Scientist: How does a binder grip a helical surface where aromatic rings and methionines lie among charged and polar groups? That is the problem posed by this site on the bacterial flagellar protein FliJ. Our binder is a nanobody, numbered sequentially along its chain rather than by an antibody scheme.

The target sequence is: MFFKETRREIHKALIRDREENVRFNEMIIESYQKMEKLYRSYPGRAEREKADEYRKMVSQWKSNLASARGRLAQAKREYDEMYRDKQSLPLIQSGIFEET

The starting nanobody is: QVQLVETGGGLVQAGGSLRLSCVASGGTFYIDFMGWFRQAPGKERDFVAGIANVGGFTYYQDSVKGRFTISRDNAKNTVYLQMNSLKPEDTAVYYCKALVRKSPSNFGVSDVWGRGTLVTVSS

The predicted pose of the binder on its target:
Amino acid sequence: MFFKETRREIHKALIRDREENVRFNEMIIESYQKMEKLYRSYPGRAEREKADEYRKMVSQWKSNLASARGRLAQAKREYDEMYRDKQSLPLIQSGIFEET
Amino acid sequence: QVQLVETGGGLVQAGGSLRLSCVASGGTFYIDFMGWFRQAPGKERDFVAGIANVGGFTYYQDSVKGRFTISRDNAKNTVYLQMNSLKPEDTAVYYCKALVRKSPSNFGVSDVWGRGTLVTVSS
Repeated sequence: MFFKETRREIHKALIRDREENVRFNEMIIESYQKMEKLYRSYPGRAEREKADEYRKMVSQWKSNLASARGRLAQAKREYDEMYRDKQSLPLIQSGIFEET
Repeated sequence: QVQLVETGGGLVQAGGSLRLSCVASGGTFYIDFMGWFRQAPGKERDFVAGIANVGGFTYYQDSVKGRFTISRDNAKNTVYLQMNSLKPEDTAVYYCKALVRKSPSNFGVSDVWGRGTLVTVSS
């Protein structure tokens, strides 16, 4: 009983960490998109090249966002399997925390 | 390996100010985003403020807008949180977090946390 509540709190904290990482990746992508739009609004060739660099960074960070979302989904599935509708399940399945 | 060290916490009267610093060190790295979180006793950890490396765009939780200012010194890999008009509700351990890469072309991102610094605001 006591161990189940402590492990449940650890798993909730993991989910929060994954949510925060998704938000950070989203903020980074938004920042690059803002810079791309700014530079693309200018007529110069140098500014267009800079905008293209920022667009490339958006694409690369979208791959990181997909990975962060995958880890969040995995943490939520593991939590649901362990806790949401399990009054009768054994407590011993809670050993896996992270892999990064 | 990157390490984050927070400084600047302490005890302050309501209405006062503190400036927190978070220094990133440890080898070659690129910081894409740094932010501050806080956790009061018995409460969940909350986002406070963040700053993106690109463009220097800043992000704030609504409850601190106008009172707190995040800034970055790129040459020192340091982020600051200037906290003004402090209230007892701001009492918490403040944690710095960074998203880092080892090179401009390596997007294997690591998240790094500091150990935290305590801020106590008394009435």

Colleague: Every structure and effect here is computed, by comparing predicted interfaces, and none is measured. In the starting model, the nanobody's three CDR loops meet the target's helices. Its framework contributes too, with E44 forming a salt bridge to target R16, and R45 to target D17 and E20.

Scientist: Each round edits the current lead, initially that nanobody. Describe the change in predicted affinity resulting from Y59L with F107V.

Colleague: Predicted affinity falls sharply. Binder Y59, in CDR2, rests against target M27 and hydrogen-bonds to its backbone and to target S31. Binder F107, in CDR3, lies against target M57 and Q60, with a backbone hydrogen bond to target N64. Both rings go at once and the variant has no reliable pose, so neither edit can be singled out.

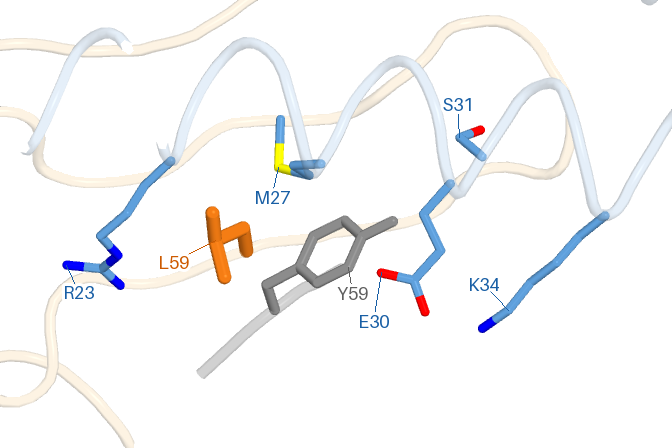
Binder edit Y59L near target M27, E30 and S31, with the old side chain gray, the new one orange and target residues blue. Each close-up shows one of several predicted models, with close polar atoms joined by dashes; the text goes by what most predictions agree on, which may be fewer bonds.

Scientist: Is it true that Y59K with F107L would leave binding unaffected?

Colleague: No, predicted binding would drop steeply. Lysine can donate hydrogen bonds but lacks tyrosine's rigid, flat shape, while leucine keeps only the greasiness of binder F107. Ring shape may matter at either position, though the model cannot place this variant with confidence.

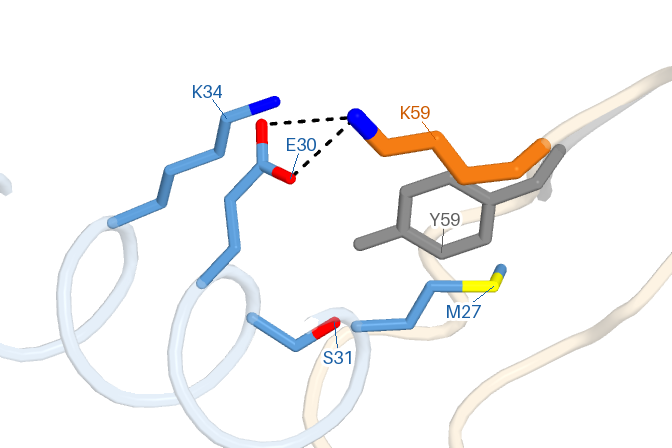
Binder edit Y59K beside target M27, E30, S31 and K34.

Scientist: Is binding gained or reduced with G55A?

Colleague: Reduced, in the prediction. Binder G55, in CDR2, only grazes target M35, yet adding a methyl group leaves the pose uncertain. Perhaps space is tight, or the loop needs a backbone conformation that favors glycine.

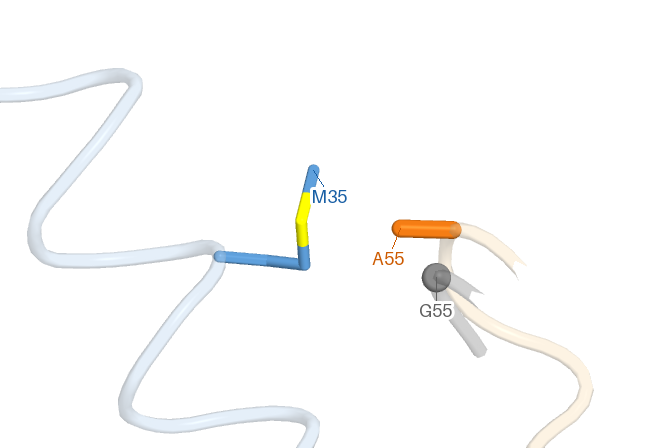
Binder edit G55A beside target M35.

Scientist: What happens to predicted affinity with F33I and F57S?

Colleague: It falls a long way. Binder F33, in CDR1, covers the hydrophobic patch of target F24, M27 and I28, and binder F57, in CDR2, sits against target S31, K34 and M35. No dependable pose remains. Smaller side chains probably cover these surfaces poorly, but their separate costs are unknown.

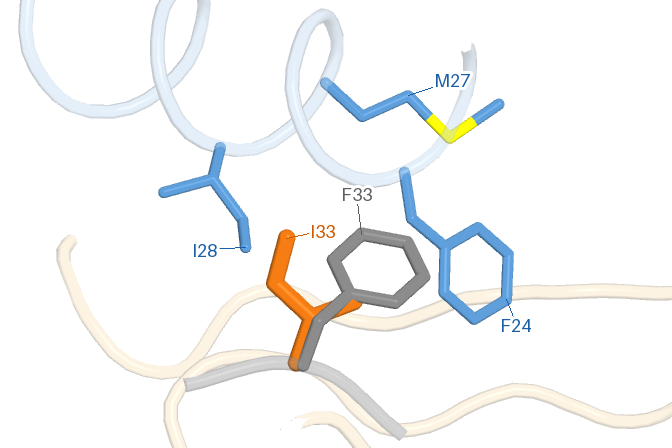
Binder edit F33I, overlaid on the earlier pose, with target F24, M27 and I28.

Scientist: Would R101Y with F107Y leave binding as it is?

Colleague: No, binding is expected to drop greatly. Binder R101, in CDR3, only brushes target M57 and W61, near the surface that binder F107 occupies. One edit removes a charge and the other adds a hydroxyl. Without a trustworthy pose, the contacts cannot say which matters.

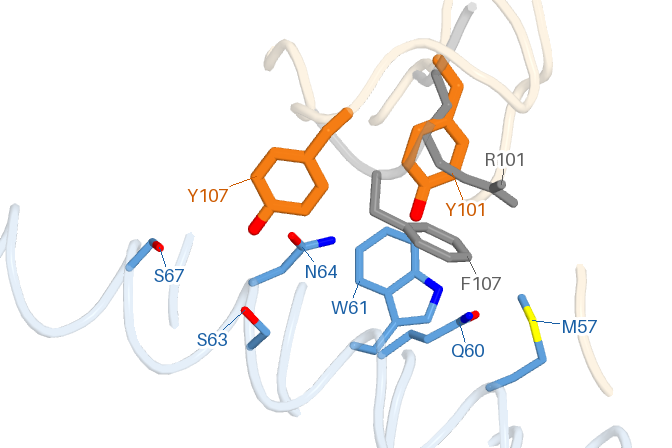
Binder edits R101Y and F107Y, overlaid on the earlier pose, with target M57, Q60, W61 and N64.

Scientist: Does V54I gain binding or reduce it?

Colleague: Neither; predicted binding is about the same. Binder V54, in CDR2, touches target S31, Y32 and Y54. Isoleucine keeps those contacts and also reaches target M35, but that brings no clear benefit, so valine stays.

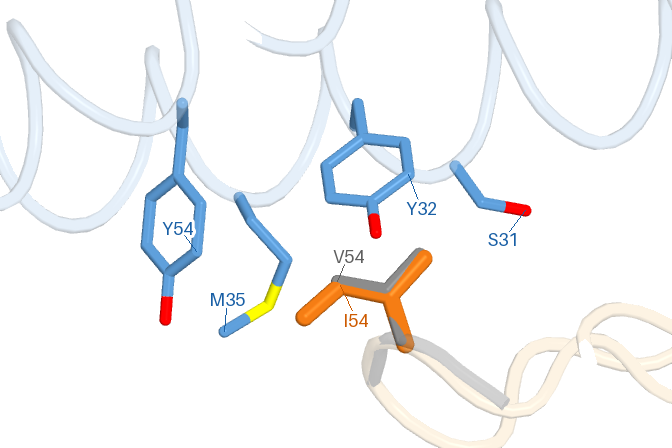
Binder edit V54I among target S31, Y32, M35 and Y54.

Scientist: Describe what V54P with G108E does to predicted affinity.

Colleague: It holds roughly steady. Proline keeps target Y32 and Y54 and trades target S31 for M35. Binder position 108, in CDR3, makes no lasting contact either way. Elsewhere, binder D32 meets target I28, binder Y59 hydrogen-bonds to target E30, and binder R101 settles against target W61. Position 54 of the binder seems to accept various compact, nonpolar side chains. Neither edit is kept.

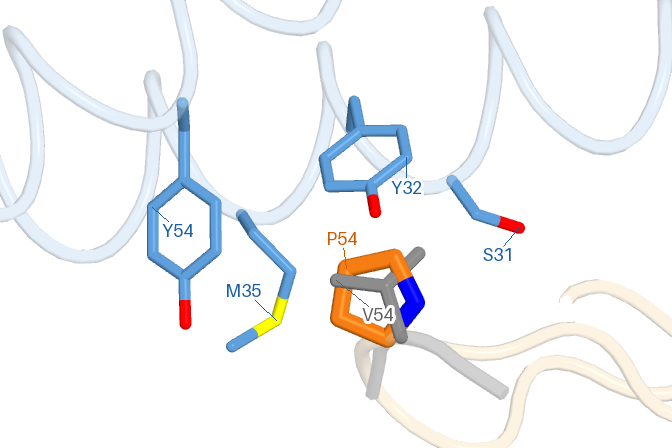
Binder edit V54P among target S31, Y32, M35 and Y54.

Scientist: Is binding unaffected by G35R with F57Y?

Colleague: No, modelled binding drops heavily. Binder G35, in CDR1, has no stable contact with the target, but a bulky arginine might disturb the nanobody's own packing. Tyrosine adds a hydroxyl to the ring lying against target S31, K34 and M35. Either could explain why no convincing pose emerges.

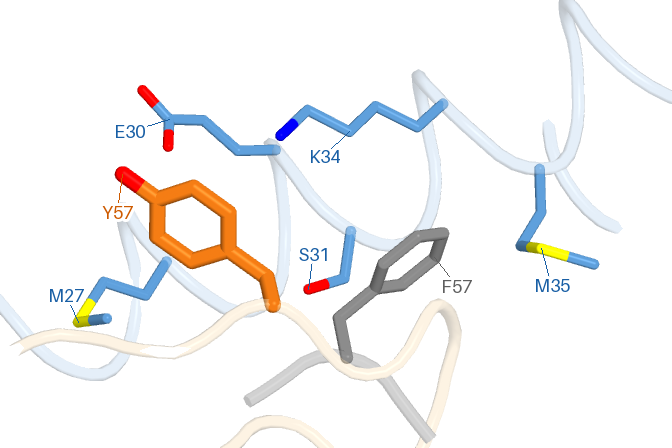
Binder edit F57Y near target S31, K34 and M35.

Scientist: Is binding gained or reduced with F57L alone?

Colleague: Greatly reduced, by prediction. The binder loses its ring against target S31, K34 and M35, and can no longer be placed reliably. Leucine is hydrophobic too, so greasiness alone seems insufficient. A broad, flat face may better suit the long lysine and methionine side chains.

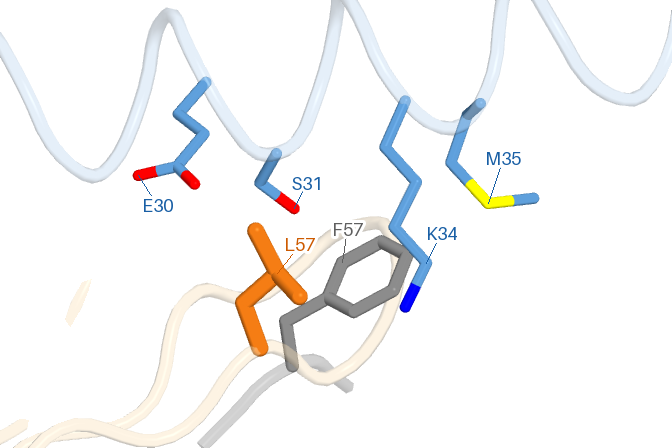
Binder edit F57L near target E30, S31, K34 and M35.

Scientist: How does predicted affinity respond to G55S with F107I?

Colleague: It falls sharply. Serine adds a side chain near target M35, where alanine is already unfavorable, and branched isoleucine replaces the ring against target M57 and Q60. Both could contribute, and the pose is too uncertain to show new contacts.

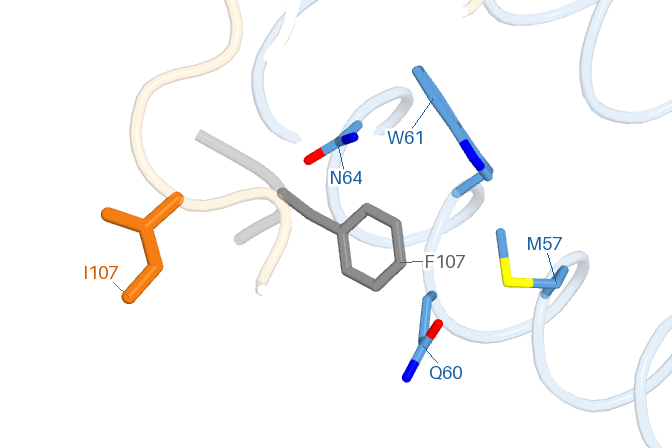
Binder edit F107I, overlaid on the earlier pose, with target M57, Q60, W61 and N64.

Scientist: Is it true that Y59E would make no difference to binding?

Colleague: No, predicted binding would drop severely. Glutamate has neither the ring that covers target M27 nor the hydroxyl that can donate a hydrogen bond, and it may be repelled by nearby target E30. No firm pose confirms these reasons, but this round does isolate binder Y59 as sensitive.

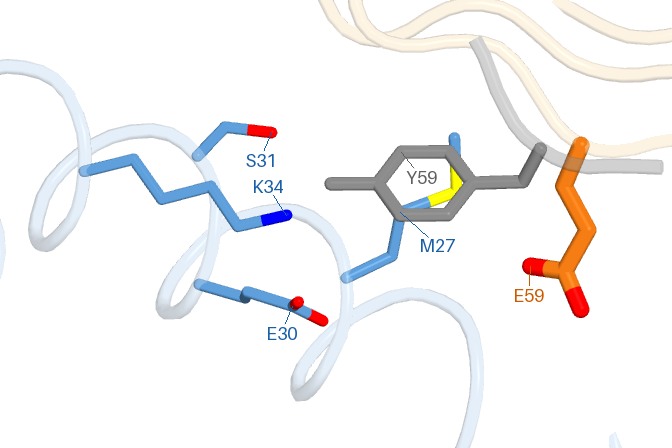
Binder edit Y59E beside target M27, E30, S31 and K34.

Scientist: Is binding gained or reduced with K97Y and F107Y?

Colleague: Much reduced, the model suggests. Binder K97, in CDR3, hydrogen-bonds to target N21 and leans on target F24. Tyrosine removes its positive charge near an acidic stretch of the target, and no secure pose results. F107Y appears in both this round and an earlier large loss, but never alone, so its share is unresolved.

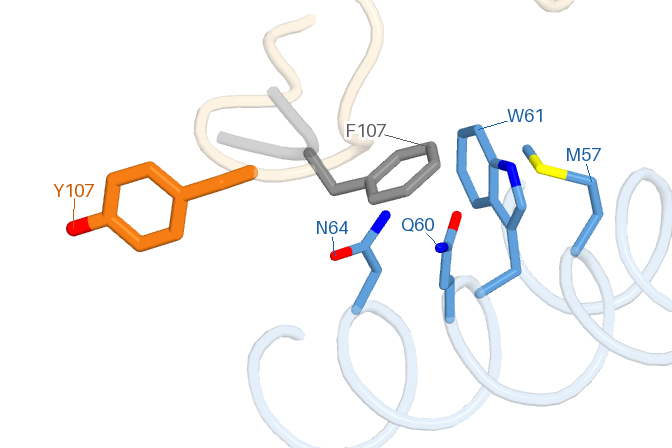
Binder edit F107Y beside target M57, Q60, W61 and N64.

Scientist: Describe the change in predicted affinity from F57P.

Colleague: It falls steeply. Proline cannot offer phenylalanine's reach across target S31, K34 and M35, and it may distort CDR2 by constraining the backbone. The model finds no reliable placement, and the starting nanobody remains the current lead.

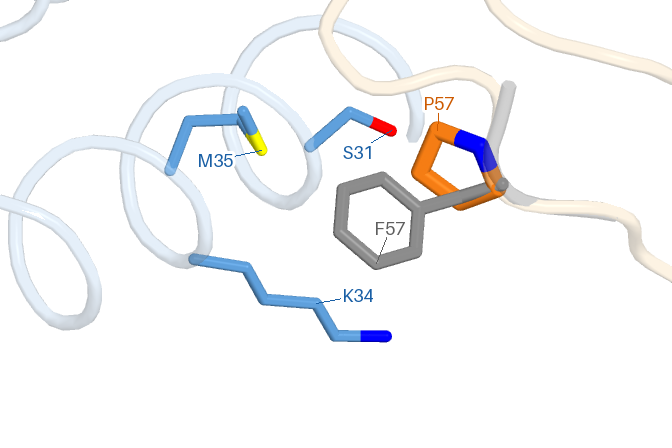
Binder edit F57P, overlaid on the earlier pose, with target S31, K34 and M35.

Scientist: Would L99Y with V100L leave binding unaffected?

Colleague: No, predicted binding would rise. In CDR3, binder L99 touches target F24. Tyrosine keeps that contact, extends to target I28 and hydrogen-bonds to target N25, plausibly suiting a greasy patch with a polar rim. Binder position 100 has no persistent contact before or after, though an indirect contribution is possible. Meanwhile, binder R45 loses its salt bridge to target D17, and binder D111 now sits near that same acid. Both edits enter the current lead.

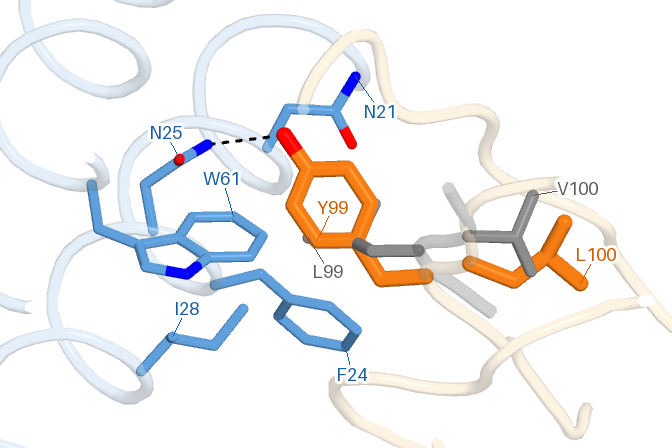
Binder edits L99Y and V100L with target N21, F24, N25, I28 and W61.

Scientist: On that background, is binding gained or reduced with F57M?

Colleague: Strongly reduced, as modelled. Methionine still touches target S31 and K34 but misses M35. Binder V54 and Y59 also lose their respective packing and hydrogen bond with target S31. New hydrogen bonds from binder D32 to target Y32 and binder Y99 to target N21 do not compensate. I infer that phenylalanine helps seat the neighboring CDR2 residues, so its role extends beyond its own contacts.

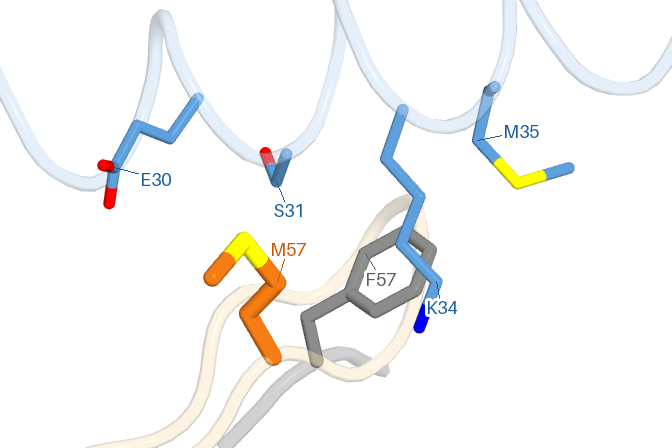
Binder edit F57M near target E30, S31, K34 and M35.

Scientist: What change in predicted affinity comes from D111S?

Colleague: Predicted affinity rises. Binder D111, in CDR3, hydrogen-bonds to target N21 in the starting model, but in the current lead it holds a negative charge close to target D17. Serine makes no steady contact, so relief of repulsion is the likely benefit. Binder D32 also gains contact with target F24. The edit joins the current lead.

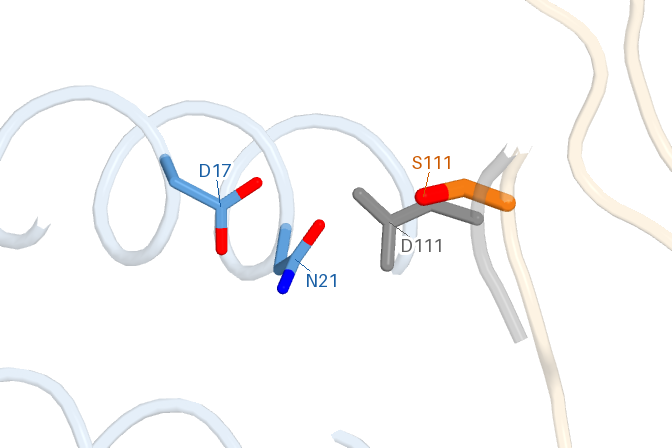
Binder edit D111S near target D17 and N21.

Scientist: Is it true that F107S would leave binding unchanged?

Colleague: No, it is predicted to drop. In the current lead, binder F107 lies against target M57, Q60 and W61, with its backbone hydrogen bond to target N64. Serine holds none of these, and binder Y59 loses contact with target E30. The ring probably supplies useful hydrophobic burial, and it stays. This loss is milder than in the paired edits at that position, although the backgrounds differ.

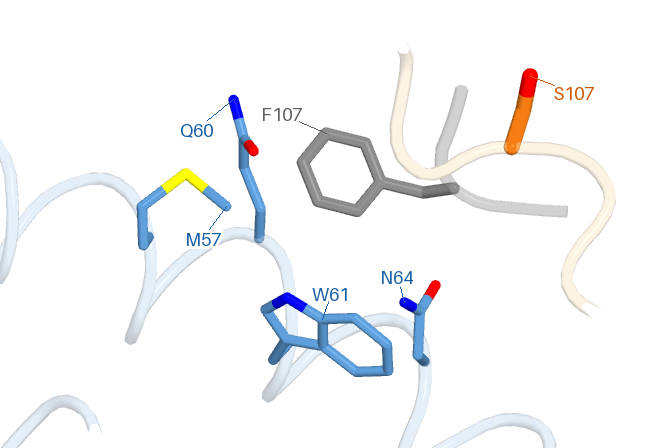
Binder edit F107S beside target M57, Q60, W61 and N64.

Scientist: Is binding gained or reduced with G55L?

Colleague: Predicted binding is greatly reduced. Glycine's glancing contact with target M35 gives way to an unresolved pose. Alongside alanine, and serine in its paired round, leucine suggests that this part of CDR2 tolerates side chains poorly, whether through crowding or backbone strain.

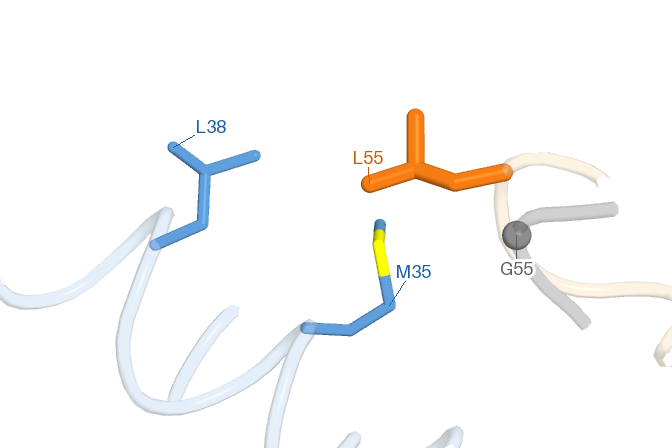
Binder edit G55L near target M35 and L38.

Scientist: Describe the change in predicted affinity resulting from Y99F with V109S.

Colleague: It falls sharply. Phenylalanine keeps target F24 and adds I28, but loses the hydrogen bond that binder Y99 makes to target N21 in the current lead. Serine gives up the packing of binder V109, in CDR3, against target F24 and W61. Binder F37 and K97 pick up target F24 as binder D32 loses it, and K97 bonds to target N21. The missing hydroxyl, the missing valine or both could account for the fall. Neither edit is kept.

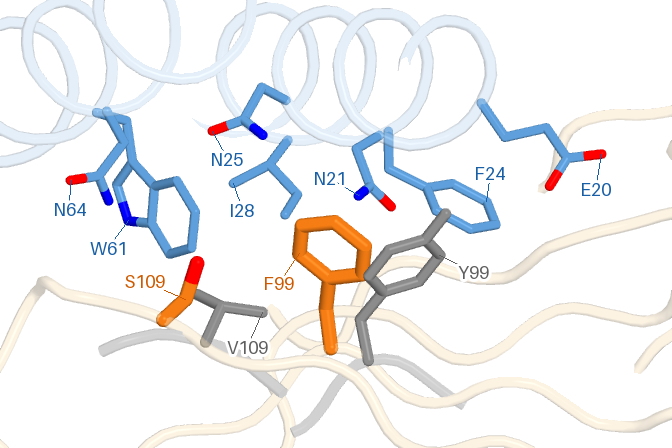
Binder edits Y99F and V109S with target N21, F24, I28 and W61.

Scientist: Which design comes out best overall?

Colleague: The one carrying L99Y, V100L and D111S. Its predicted binding is far better than the starting nanobody's, and its interface is modelled with confidence.

Its sequence is: QVQLVETGGGLVQAGGSLRLSCVASGGTFYIDFMGWFRQAPGKERDFVAGIANVGGFTYYQDSVKGRFTISRDNAKNTVYLQMNSLKPEDTAVYYCKAYLRKSPSNFGVSSVWGRGTLVTVSS

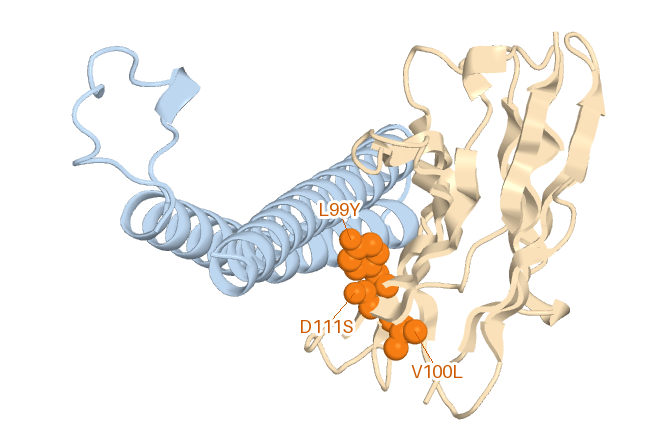
The whole final complex, with the target pale blue, the binder pale orange and side chains that differ from the start as orange spheres.

Scientist: So what does this target want from a binder?

Colleague: The predictions favor aromatic side chains along its helices. Single edits support binder F57 against target S31, K34 and M35, binder Y59 packing and hydrogen-bonding around target M27 and S31, and binder F107 against target M57, Q60 and W61. Around target F24, they favor binder F33, Y99 with its hydroxyl near an asparagine, and nonpolar V109, though that evidence comes from paired edits.

Near acidic target D17 and E20, the favored design has neutral serine at binder position 111, while binder K97 and R45 supply salt bridges. Binder E44 pairs with target R16. Binder position 54 accepts valine, isoleucine or, in a paired edit, proline, while position 55 appears to need glycine. The predictions argue against adding bulk at that glycine, placing negative charge beside target D17, or replacing the interface rings with nonaromatic side chains, even hydrophobic ones.